Biochemist: The target is the protein with UniProt accession Q12XB4: MLDFVGLGLFDEKDISLKGLEKIHNADKVYVEFYTSILMGTDLEKMEMLYKKKITVLSREDVEQHAEDWLVDAKDSNVVFLTGGDTMVSTTHVDLRLRAADMGIKTTLIHGASIASAICGLSGLQNYRFGKSVTIPHPYVSNRGVRVVSQTPYDTIKNNIEAGLHTAVFLDIDKDKGYMTVNQAMEILLEVEGKLGEGVMVDRLAVGIARAGSPSPVVKADYIEALRDYYLGGPLHIVVIPAELHFVEAEALVKLAGAPEGILENID

The starting binder is a nanobody: EVQLVESGGGVVQPGGSLRLSCAASGFTVSSNYLYWYRQAAGIERELIASIYSGGSTNYVDSVKGRFTISRDNSENTMYLQMNSLRAEDTGLYYCARVKWYYDSSGYRKYYFDYWGQGTLVTVSS

Where do they meet?

Structural biologist: Every structure and outcome here is a prediction, untested by experiment. Numbering runs sequentially along each chain, without an antibody scheme.

In the binder's CDR2, Y52 and S56 rest on an acidic target helix bearing E186 and E190, and hydrogen-bond to the target's R227 and R146, respectively. In CDR3, G106 and R108 pair backbones with target Y230 and D228, while Y102, Y107 and Y110 lie against that same stretch.

Biochemist: Does binding get worse or better with K99T/W100T/Y110R?

Structural biologist: Far worse, by prediction. Binder Y110 starts out hydrogen-bonded and packed against target D228, while K99 and W100 make no lasting target contact. The mutant cannot be placed reliably. Losing the tyrosine may matter, but the three effects are inseparable.

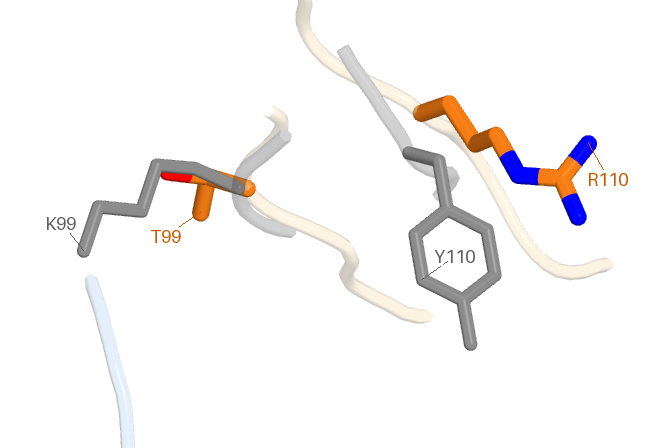
Y110R and K99T, with the old binder laid onto the new pose, show old side chains in gray and new in orange, with no target residue (blue elsewhere) near enough to draw. Only one of the repeated predictions is pictured each time, with dashes for its possible hydrogen bonds; the text follows the consensus of the predictions, so the two can differ.

Biochemist: Is binding gained or reduced with W100T/S105Y?

Structural biologist: Predicted binding is greatly reduced. Binder S105 only grazes target Y229 and W100 has no steady partner, yet replacing both leaves no convincing pose. The contacts don't explain it.

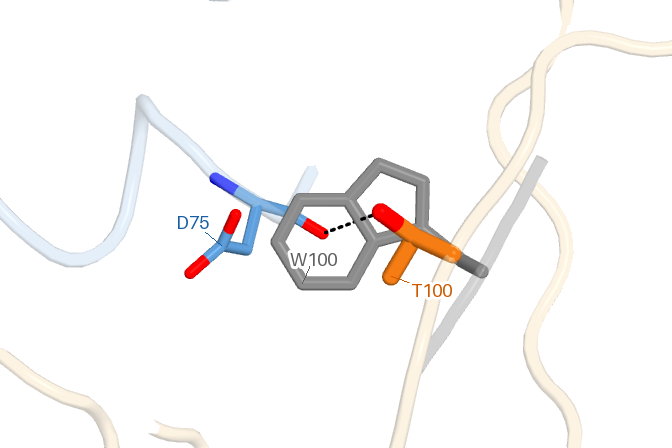
W100T is shown with target D75, the old binder laid onto the new pose.

Biochemist: Is S56T worth synthesizing for tighter binding?

Structural biologist: No, it is expected to bind worse. Threonine keeps the hydrogen bond to target R146 but loses serine's bond to E190 and its packing on E186 and E190. Binder Y52 also loses its bond to target R227. The added methyl may fit poorly in these particular surroundings.

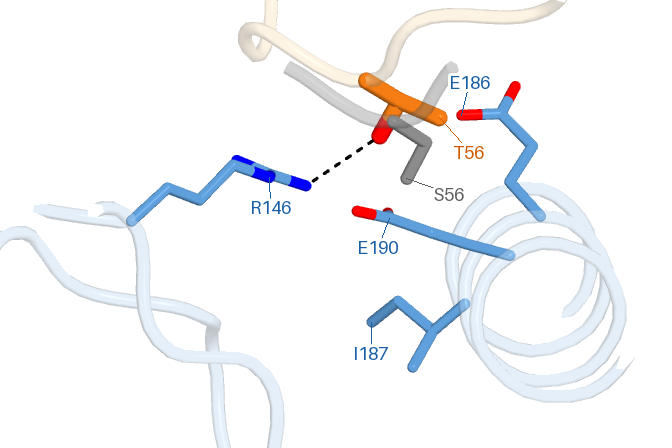
S56T is shown with target R146, E186, I187 and E190.

Biochemist: Does G54Y make binding worse or better?

Structural biologist: Most likely neither, the prediction says. Tyrosine retains the backbone bond to target R146, adds a hydrogen bond to H137 and lies against P138, Q183 and I187. Binder R108 gains a salt bridge to target D228, but binder S56 stops packing on target E190, perhaps offsetting the gains. The starting design remains the incumbent.

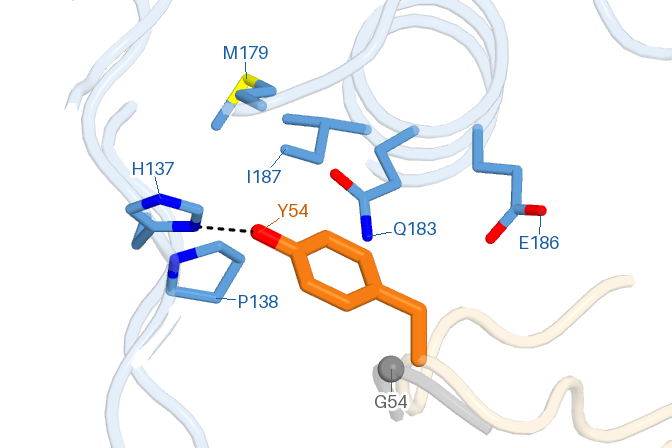
G54Y is shown with target H137, P138, M179, Q183, E186 and I187.

Biochemist: Is binding gained or reduced with G54S/Y107D?

Structural biologist: Sharply reduced in the prediction, with no dependable pose. In the incumbent, G54's backbone bonds to target R146, while Y107 hydrogen-bonds to target K219 and D221 and covers K219, A225 and Y229. Aspartate lacks that reach and might repel D221, though G54S could contribute too.

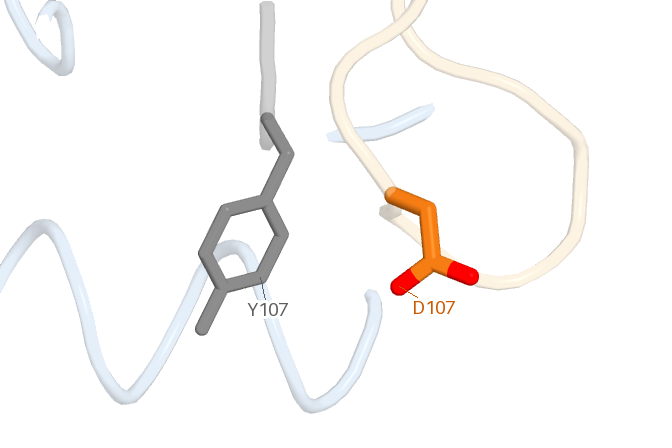
Y107D is shown with the old binder laid onto the new pose and no target residue within drawing range.

Biochemist: Would T57H/N58F be worth making?

Structural biologist: Yes, likely: predicted binding improves. Either residue at binder position 57 merely brushes target E190. But where N58 hardly reaches target R227, F58 settles against L189 and E190. Binder R108 also gains a salt bridge to target D228. A ring covering leucine and glutamate's carbon chain is a plausible benefit, though neither mutation is isolated. Both enter the incumbent.

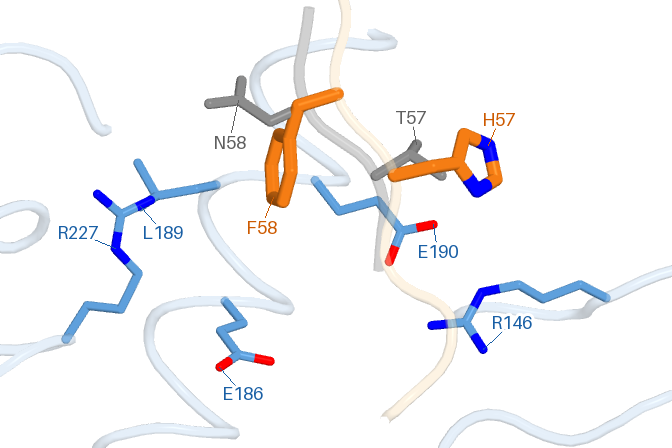
N58F and T57H are shown with target R146, E186, L189, E190 and R227.

Biochemist: On that background, is binding worse or better with G54Y?

Structural biologist: Better, as modelled. Position 54 trades its backbone bond to target R146 for a hydrogen bond to H137 and packing against H137, P138, Q183 and I187. Binder S56 gains a bond to target E186. Since this mutation is neutral in the starting design, its benefit appears to depend on H57/F58. Y54 is carried forward.

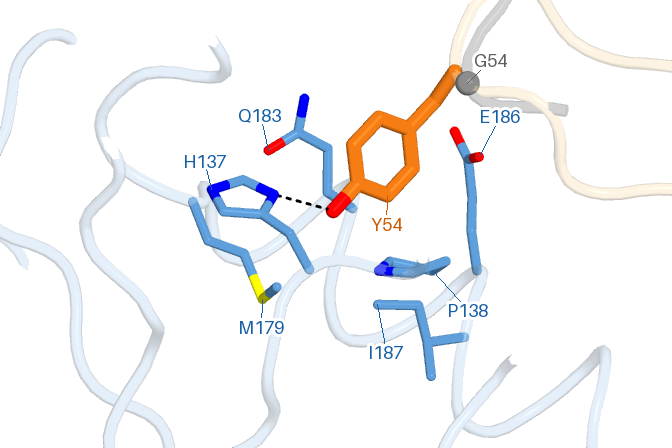
G54Y is shown among target H137, P138, M179, Q183, E186 and I187.

Biochemist: Do we gain or lose binding with S50Y/K99R/W100Y?

Structural biologist: We are predicted to lose. None of these positions holds a steady target contact before, and afterward only Y50 skims target R227. Binder Y52, S56 and K64 gain packing on target R227, E186 and G193, respectively. However, binder Y33 loses its hydrogen bond to target E186, and Y54 its packing on target H137. These mixed changes identify no single cause.

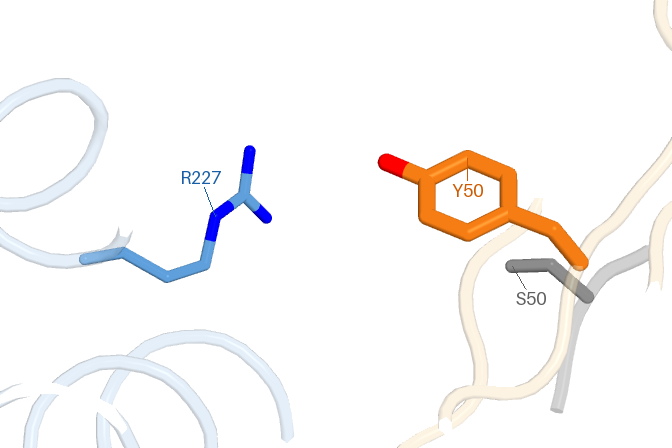
S50Y is shown with target R227.

Biochemist: If I want tighter binding, should I synthesize F58H?

Structural biologist: No, its computed binding is far worse. Histidine still lies against target L189 and E190, but binder Y54 stops packing on target H137, and binder S56 loses its bond to target E186. I infer that this spot prefers a hydrophobic ring, and that a smaller, polar one unsettles CDR2.

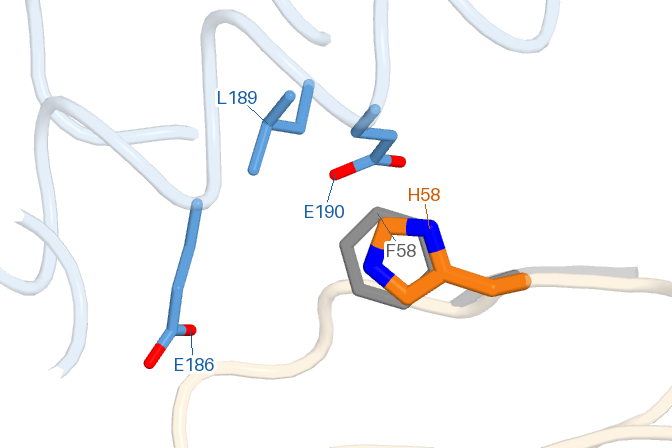
F58H is shown with target E186, L189 and E190.

Biochemist: Is H57T/F58N/W100T worse or better?

Structural biologist: Much worse, according to the prediction. Binder position 57 loses its faint touches on target R146 and E190, and position 58 exchanges packing on L189 and E190 for a glancing contact with R227. Position 100 still has no steady partner. Binder S56 gains packing on target E186, but Y33, Y54 and G55 each lose a contact. This fits a role for F58, although the other mutations confound it.

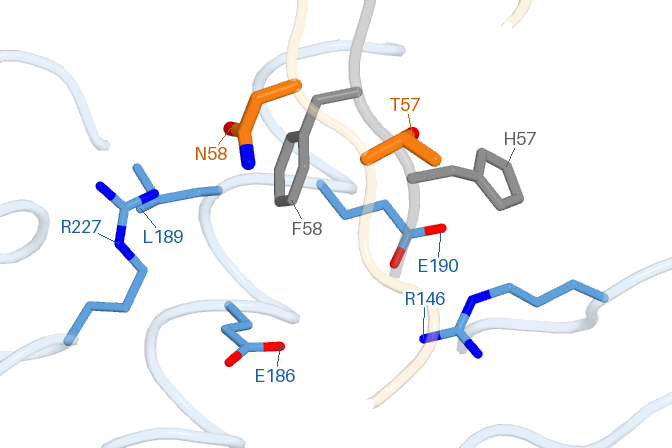
F58N and H57T are shown with target R146, E186, L189, E190 and R227.

Biochemist: Is binding gained or reduced with S53T/Y101T?

Structural biologist: Reduced, as predicted here. Neither position steadily touches the target, before or after. Binder Y52 gains packing on target R227, while Y54 loses it on target H137. The effect may be indirect, through loop shape.

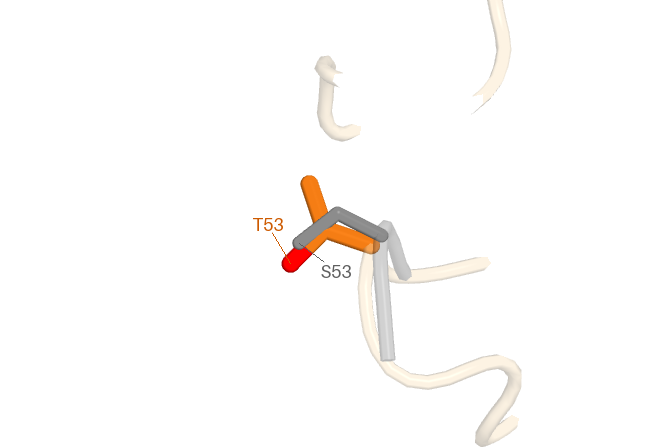
S53T is shown with no target residue close enough to draw.

Biochemist: Is S31D/S50Y/S56T worth synthesizing?

Structural biologist: Yes, it is expected to bind better, and it becomes the incumbent. Binder position 31 still makes no steady contact, and Y50 just reaches target R227. T56 keeps serine's bond to target E186, drops the one to E190, and nestles against E186, I187 and E190. Binder F58 and K64 gain packing on target E186 and G193, respectively, while binder Y33 loses its E186 bond.

S56T and S50Y each appear in an earlier losing design, so context seems to matter. Y54 and F58 may position threonine's methyl usefully, but no single mutation can take the credit.

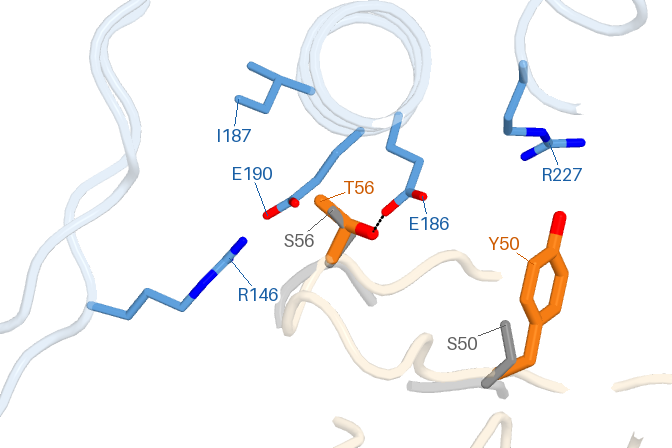
S56T and S50Y are shown with target R146, E186, I187, E190 and R227.

Biochemist: Does binding get worse or better with Y102M/S105V?

Structural biologist: The prediction is far worse. In the incumbent, Y102 leans on target Y230 and S105 grazes target Y229; the mutant finds no trustworthy placement. Lost aromatic packing is one explanation, and crowding at position 105 is another.

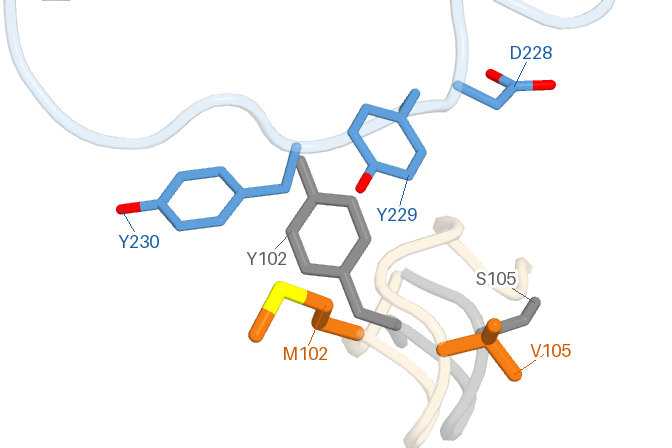
Y102M and S105V are shown with target D228, Y229 and Y230.

Biochemist: And with T56H, gained or reduced?

Structural biologist: Modelled binding is heavily reduced. Histidine touches target E186 and L189 and bonds to R227, but gives up threonine's E186 bond and its packing on I187 and E190. Binder Y33 and Y54 gain hydrogen bonds, while Y54 and F58 lose some packing and G55 loses its backbone bond to target R146. The larger ring probably displaces the loop.

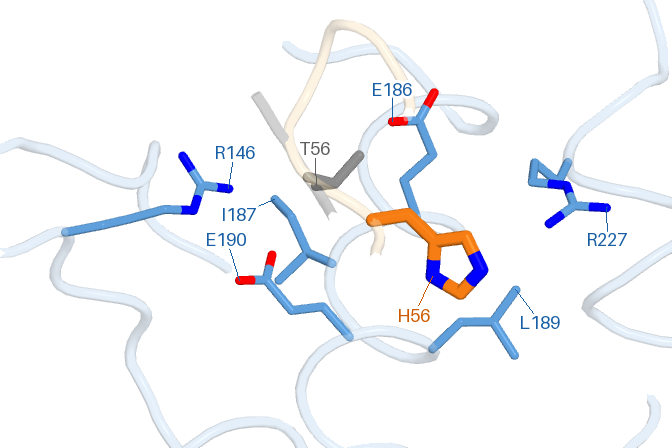
T56H is shown with target R146, E186, I187, L189, E190 and R227.

Biochemist: Which design comes out best overall?

Structural biologist: The one carrying S31D/S50Y/G54Y/S56T/T57H/N58F, which has a confidently modelled interface and far better predicted binding than the start: EVQLVESGGGVVQPGGSLRLSCAASGFTVSDNYLYWYRQAAGIERELIAYIYSYGTHFYVDSVKGRFTISRDNSENTMYLQMNSLRAEDTGLYYCARVKWYYDSSGYRKYYFDYWGQGTLVTVSS

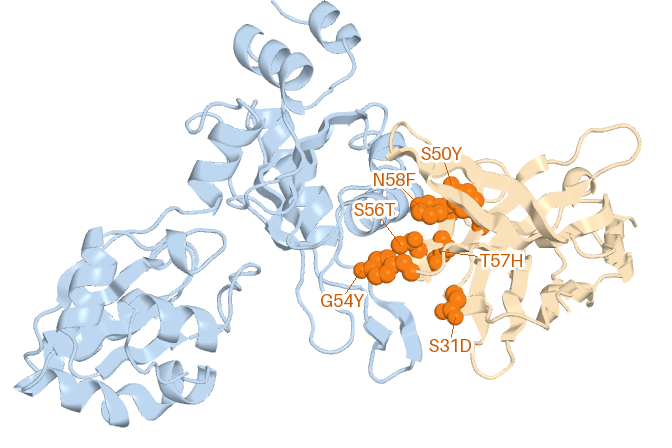
The whole final complex shows the target in pale blue and the binder in pale orange, with side chains that differ from the start as orange spheres.

Biochemist: So what does this target want from a binder?

Structural biologist: The predictions favor a CDR2 that packs closely on the target helix from Q183 to E190. That means tyrosine at binder position 54, also reaching target H137, a small hydroxyl-bearing residue at 56, and a hydrophobic ring at 58 over target L189. These appear to work together, with threonine at 56 favored only in combination.

In CDR3, they favor keeping Y102 against target Y230, Y107 against target K219 and D221, and Y110 against target D228, along with the backbone pairing of binder G106 and R108. They disfavor histidine at 56 or 58. Every design replacing a CDR3 tyrosine, W100 or S105 also fares worse, though always with several mutations at once, so the cautious choice is to leave that loop intact.